Changing a nanobody at the edge of a fibronectin type III domain

A surface built mostly from β-strands poses a mixed chemical problem. Greasy side chains lie beside polar and positively charged ones, and backbone groups at a strand's edge need hydrogen-bond partners if they are buried. A 121-residue nanobody faced such a surface on the target, a fibronectin type-III domain-containing protein from Amniota. All structures and binding outcomes here were computed, not measured.

Target sequence: MKIFQREMRYWLILAFLAITYFCTIVRGQVAPPTRLRYNVISHDSIQISWKAPRGKFGGYKLLVAPASGGKTNQLNLQNSATKAIIQGLLPEQNYTVQLIAYNKDKESKPAQGQFRSVY

Starting nanobody: QVQLVESGGGLVQAGGSLRLSCAASGFTFSDANLHWYRQAPGKEREWVAAIIWSDGSTHYADSVKGRFTISRDNAKNTVYLQMNSLKPEDTAVYYCNVVIVSPGGRVTQYWGQGTQVTVSA

Here is the predicted structure of the unmutated complex.
Amino acid sequence: MKIFQREMRYWLILAFLAITYFCTIVRGQVAPPTRLRYNVISHDSIQISWKAPRGKFGGYKLLVAPASGGKTNQLNLQNSATKAIIQGLLPEQNYTVQLIAYNKDKESKPAQGQFRSVY
Amino acid sequence: QVQLVESGGGLVQAGGSLRLSCAASGFTFSDANLHWYRQAPGKEREWVAAIIWSDGSTHYADSVKGRFTISRDNAKNTVYLQMNSLKPEDTAVYYCNVVIVSPGGRVTQYWGQGTQVTVSA
């Protein structure tokens, strides 16, 4: 009974590792950035930070837009960037965030997040 | 429980200096962004300075840039505001503020009680 549960746990771990490995090989595409974090600077500005994707890539597109609709802020960032400051926020609003790593014509899946600006 | 205690306020002549302190407890400092705000009589509260604890970066309102310096002491869980070349228009109650943003984007704020700074001509 306990040996069977331990064997099942090993199989699940191995399957997860194999799926992760095959996904990176089969896709041949840019890995997404991870671990979006938000640090409020002021009522109209925020710092967004992240973990860079593994592997080679050319840079980032960072999209920040009010959840209610309206002007989208887009920043193009170098592949060395792990943070960016977004200015011109309206107070006490929800914003959506998409961060896309790219290499030439290939784009990662977006890292998605949201934050609320302070008053 | 989160607690913010400001100190170091007082009366100073124009051109003088003061150092404010904000002693913080009850939260994980590495996840926090610390700010100073001020409110003059009859005016709305105004952002003054911020420090992002994780990378130590500092940010200032234009009205205080070059005169005020925000800093931190990790060992004491304390944030400072060094105020130089003070002007009568800097007269206000100064508040320490902590902002924490969760990975899901939810914002939580905490405020101190404030410390009075009065700058005489």

Residues are numbered sequentially along each chain, without an antibody numbering scheme. In the starting model, the binder's N33, H35, W47, A50, I52 and H59 lay along target residues N39 to S42, and its D55 formed a salt bridge with target K83. CDR3 reached from target R37, Y38 and V40 to R116 and V118. Each trial was compared with the parent, the best design up to that point.

1. With G104K, the binder's predicted affinity held steady. Glycine at this CDR3 position only grazed target Q114, and lysine did no more, which suggested that the long side chain found no partner. Binder I52 lost its packing against target I41, at no evident net cost. The parent was kept.

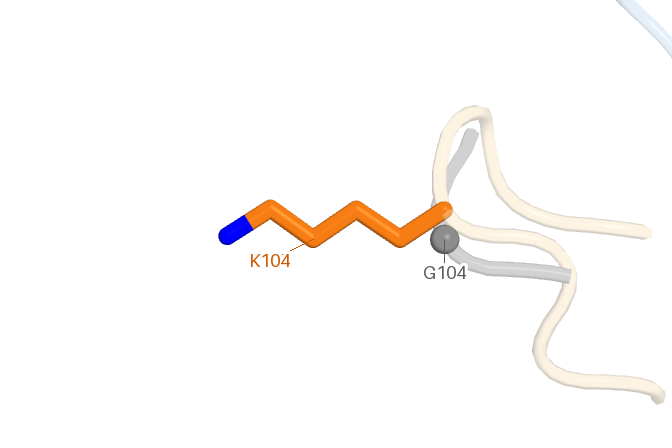
G104K, with no target residue near enough to draw; close-ups show old side chains in gray, new ones in orange and target residues in blue. The close-ups each come from a single predicted structure, whose polar contacts are dashed; only those that persist from model to model count as bonds in the text.

2. S57R, compared with the parent, produced far looser predicted binding. The CDR2 serine had made no stable target contact, and the arginine variant could not be placed reliably. A bulky cation may have been unwelcome near target K83, though no lost contact at this position explained the result. The change was dropped.

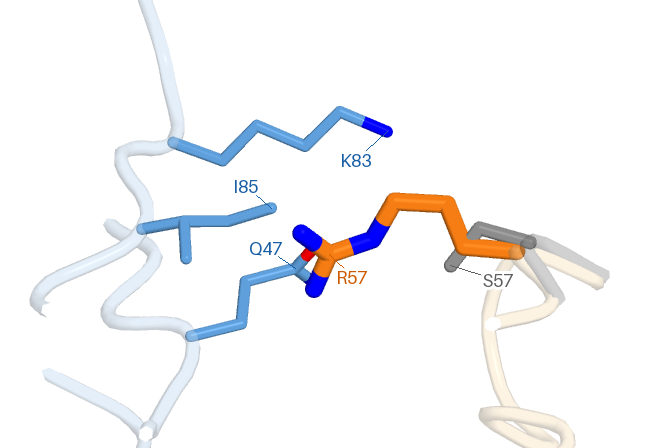
S57R overlaid on the parent's pose, with target Q47, K83 and I85.

3. The H59V variant was predicted to bind far worse. Histidine in CDR2 had packed against target I41, whereas valine left the complex without a dependable model. Valine is more hydrophobic, but it is also shorter and probably could not cover I41 as the ring had. Histidine stayed.

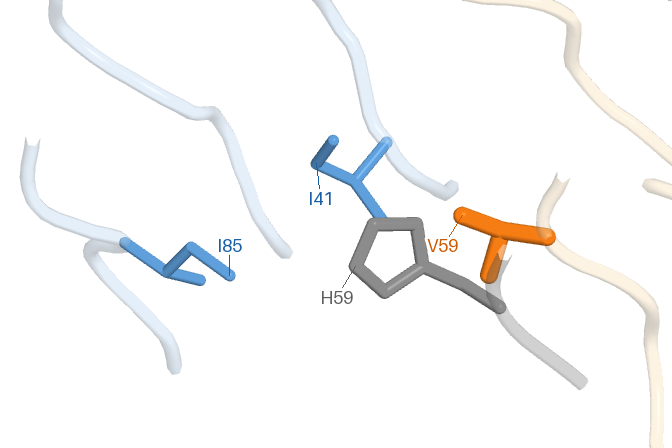
H59V beside target I41 and I85.

4. The prediction for V99I was a large setback. This CDR3 valine had rested on target V40, and with one more carbon no convincing binding arrangement emerged. The chemistry was nearly the same, so the likely problem was shape in a close-fitting spot. The parent stood.

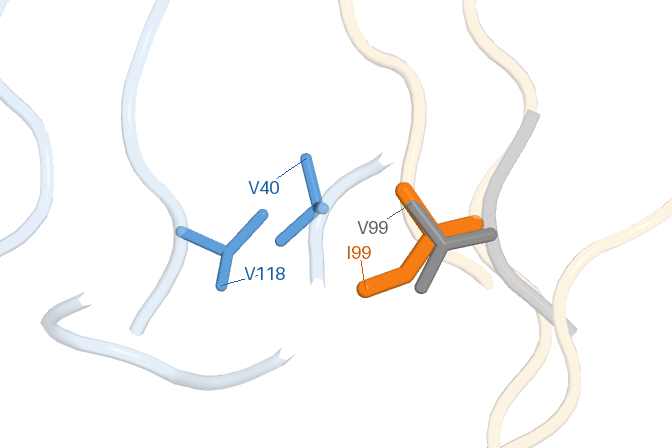
V99I with target V40 and V118.

5. When the binder carried A50M, its expected affinity fell sharply. The CDR2 alanine had packed its methyl group against target I41, and the methionine variant's placement was uncertain. The longer side chain plausibly held the two surfaces apart. Alanine was retained.

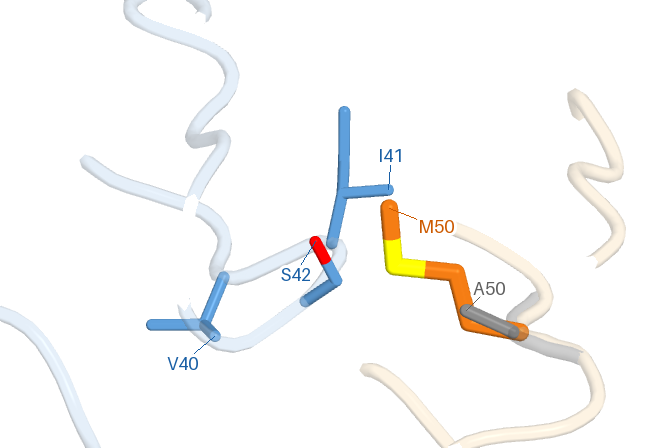
A50M superimposed on the parent's pose, with target V40, I41 and S42.

6. I52A+G104R+G105A weakened predicted binding greatly relative to the parent. Binder I52 had packed against target N39, I41 and Q47, while the two glycines only brushed the target around Q114. No trustworthy pose remained. Lost packing, added charge near target R116 or a less flexible loop could each have contributed, and the set was discarded.

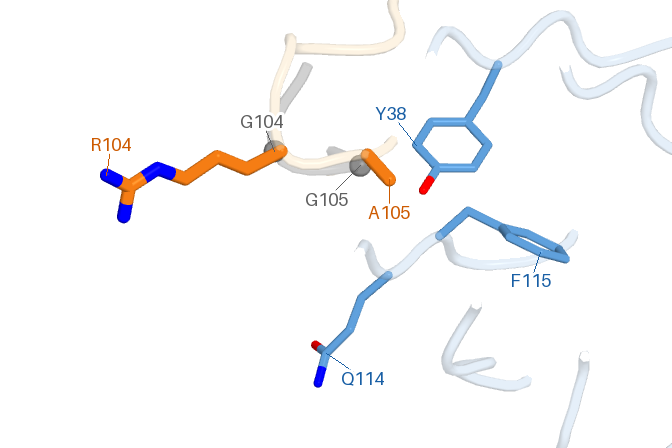
G104R and G105A with target Y38, Q114 and F115.

7. The N33Q+S54G+G104M variant was modelled as binding far worse. Binder N33, in CDR1, had hydrogen-bonded to target N39 and packed against it, while S54 and G104 made only glancing contacts. The variant settled into no clear position. Glutamine may have pushed the amide out of register, but these changes were not separated. None was kept.

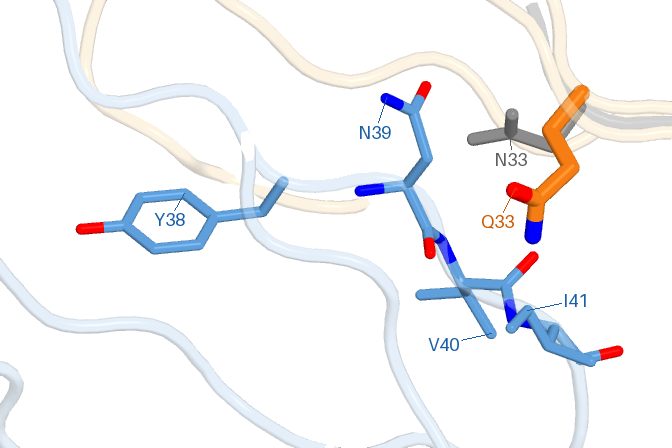
N33Q laid onto the parent's pose, with target Y38, N39, V40 and I41.

8. For S54E, the computed result was a large improvement. The CDR2 serine had only skimmed target N39. Glutamate formed a salt bridge with target R37 and hydrogen bonds with N39 and S49, so its reach and negative charge appeared to suit this polar patch. Binder W53 also gained a hydrogen bond to N39, while I52 lost its packing on target Q47. This variant became the parent.

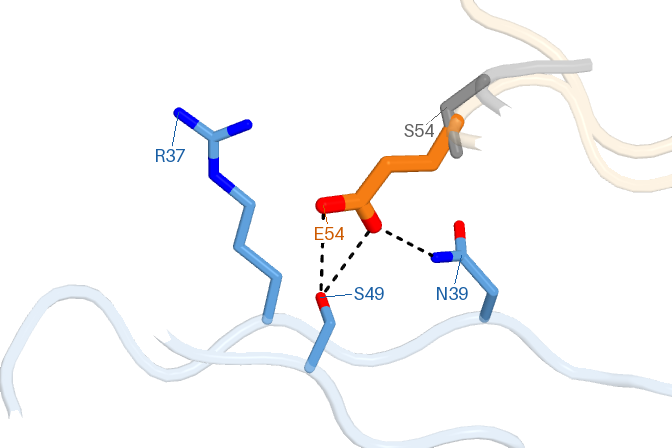
S54E with target R37, N39 and S49.

9. With V107P added, predicted affinity rose. Valine in CDR3 had packed against target R116, and proline kept that contact while also reaching V118. The ring offered a compact nonpolar surface, and its restricted backbone may have steadied the loop. The new parent carried S54E+V107P.

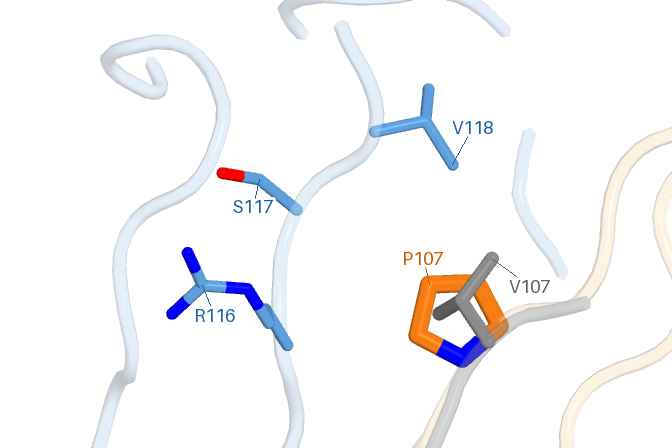
V107P with target R116, S117 and V118.

10. G104S, set against the parent, produced equivalent predicted binding. Serine, like glycine, lay at the fringe of target Q114 and formed no hydrogen bond with it. Together with the lysine trial, this suggested that side chains here had little to engage. The parent was unchanged.

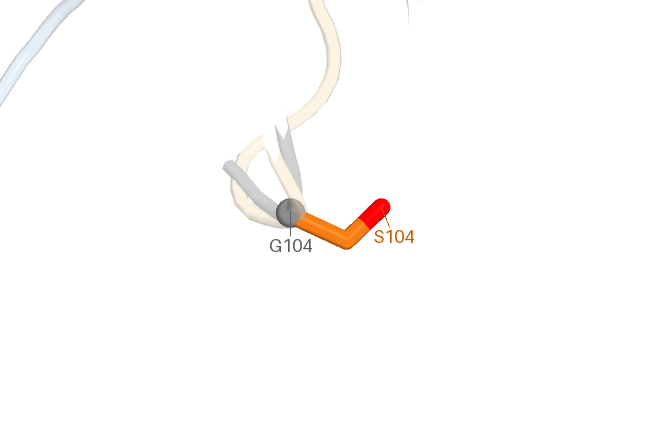
G104S, with no target residue close enough to be shown.

11. The A50S variant was expected to bind about equally well. Serine preserved the packing on target I41 and hydrogen-bonded to its backbone. Binder H35 gained packing on target V40, V99 reached target V118, and Q109 bonded to the backbone of target Y119. However, binder H35 and G105 lost hydrogen bonds to the backbones of target V40 and R116, respectively. Serine was apparently small enough to fit where methionine had not, but gains and losses seemed to cancel. Alanine stayed.

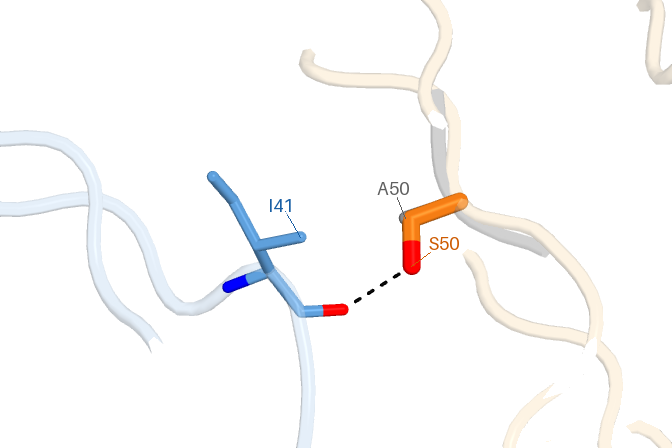
A50S against target I41.

12. Taken together, N33D+E54S+S102G gave a predicted improvement. Aspartate kept asparagine's contacts with target N39 and added a hydrogen bond to the V40 backbone, where a carboxylate can accept from an NH group. Restoring serine at binder position 54 gave up target R37 and S49 but kept a hydrogen bond to N39. Position 102 had no lasting target contact either way. Binder H35, I52 and V99 gained packing on target V40, Q47 and V118, respectively, while H35 and W53 lost hydrogen bonds to target I41 and N39. D33 was a plausible source of the gain, but no change was isolated, and glutamate was not shown to be harmful. All three were carried forward.

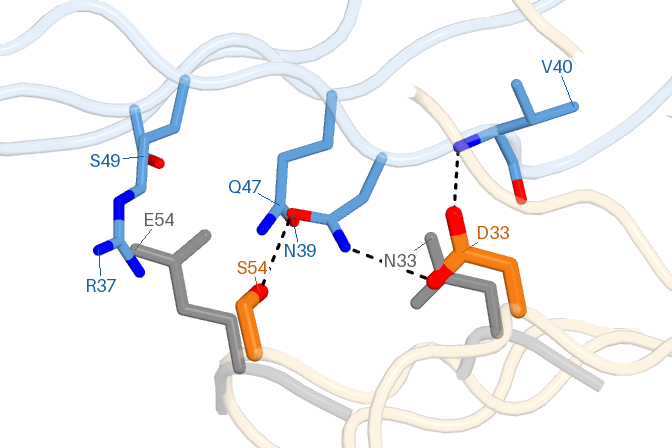
N33D and E54S with target R37, N39, V40, Q47 and S49.

13. When the binder carried G104P+G105P+P107A, predicted affinity dropped steeply. Position 104 remained peripheral. Binder G105 had made a backbone-to-backbone hydrogen bond with target R116, which proline, lacking an amide hydrogen, replaced with packing on Q114 and F115. Alanine at 107 scarcely reached target R116 and V118. Both losses probably mattered, though their shares were unknown, and a new hydrogen bond from binder H35 to target I41 did not compensate. The parent stood.

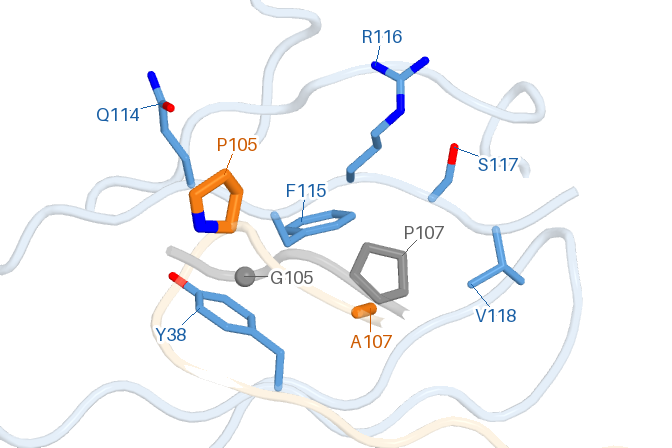
G105P and P107A with target Y38 and Q114 through V118.

14. D33G loosened computed binding relative to the parent. Glycine surrendered aspartate's hydrogen bonds and packing, only brushing target N39 and V40. Binder Y37, S54 and V99 also lost contacts with target H43, N39 and V118, respectively. New interactions, including a salt bridge from binder D31 to target R37, were not enough. This single change suggested that the side chain at 33 helped seat its neighbours, and aspartate was kept.

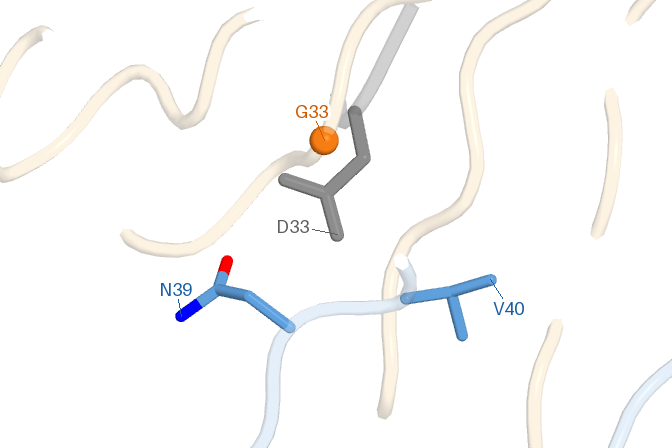
D33G beside target N39 and V40.

15. The I52A+H59Y+V101I variant was predicted to bind far worse. The original binder residues had packed on target N39 and Q47, on I41, and on Y38, respectively. With one shortened and two enlarged, the complex could not be modelled with confidence. Both sets containing I52A had now fared poorly, which cast suspicion on it without establishing blame. The set was rejected.

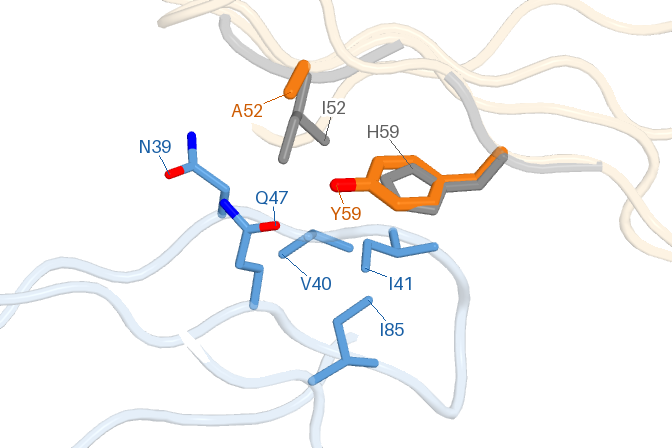
H59Y and I52A overlaid on the parent's pose, with target N39, V40, I41, Q47 and I85.

16. D33S+V99A+G105K amounted to a large predicted setback. Serine kept the hydrogen bond to the target V40 backbone but lost N39. Alanine still packed on V40 but fell short of target V118. Lysine at 105 lost the backbone hydrogen bond with target R116, and binder R106 now lay near that like-charged residue. Binder Y37 and S54 lost hydrogen bonds too, although H35 gained one. Thinner contacts and repulsion probably acted together, and the parent was kept.

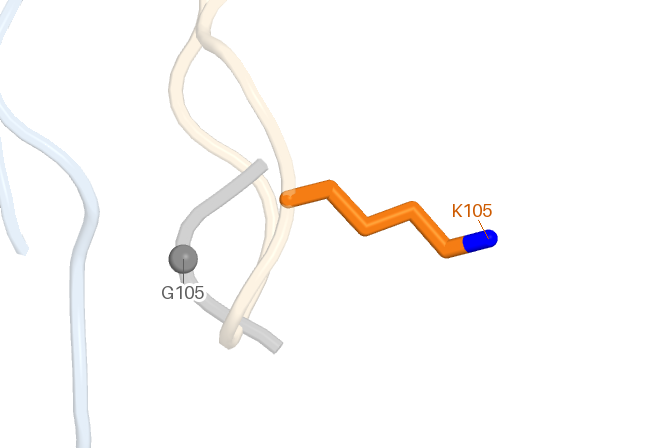
G105K, with the parent laid onto the variant's pose and no target residue near enough to draw.

The best design was the one from trial 12, differing from the start by N33D+S102G+V107P. It had a confidently modelled interface and was predicted to bind far better than the starting nanobody.

Final nanobody: QVQLVESGGGLVQAGGSLRLSCAASGFTFSDADLHWYRQAPGKEREWVAAIIWSDGSTHYADSVKGRFTISRDNAKNTVYLQMNSLKPEDTAVYYCNVVIVGPGGRPTQYWGQGTQVTVSA

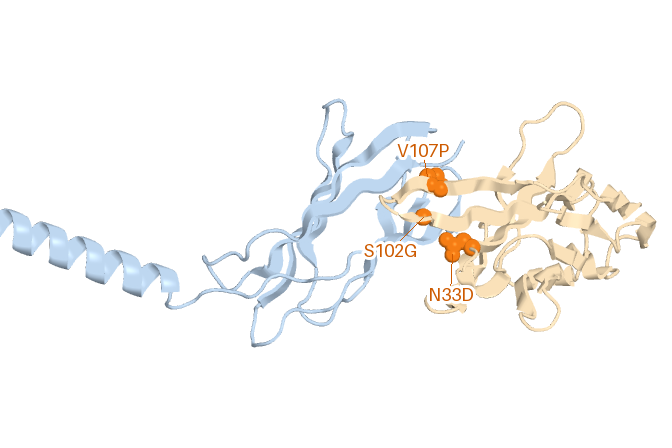
The final complex, with the target in pale blue, the binder in pale orange and the side chains that differ from the start as orange spheres.

The predictions favored a close fit along target N39 to H43. That meant a short hydrogen-bonding side chain at binder position 33, aspartate in the best design, with H35, Y37 and W47 bonding to the target backbone. Around target V40 and I41, they favored valine at 99, alanine or serine at 50, and histidine at 59. Binder I52 and V101 supplied further packing, though neither was changed alone.

At the polar margin, binder D55 paired with target K83. Position 54 could reach target R37 as glutamate, although serine sufficed in the final combination. Along target R116 to V118, the predictions favored proline at binder position 107 and keeping G105 with its backbone hydrogen bond, while 104 accepted lysine or serine without benefit. They argued against extra bulk at 50 or 99, arginine at 57, valine at 59, glycine at 33, and combinations that disrupted CDR3's pairing with the target backbone.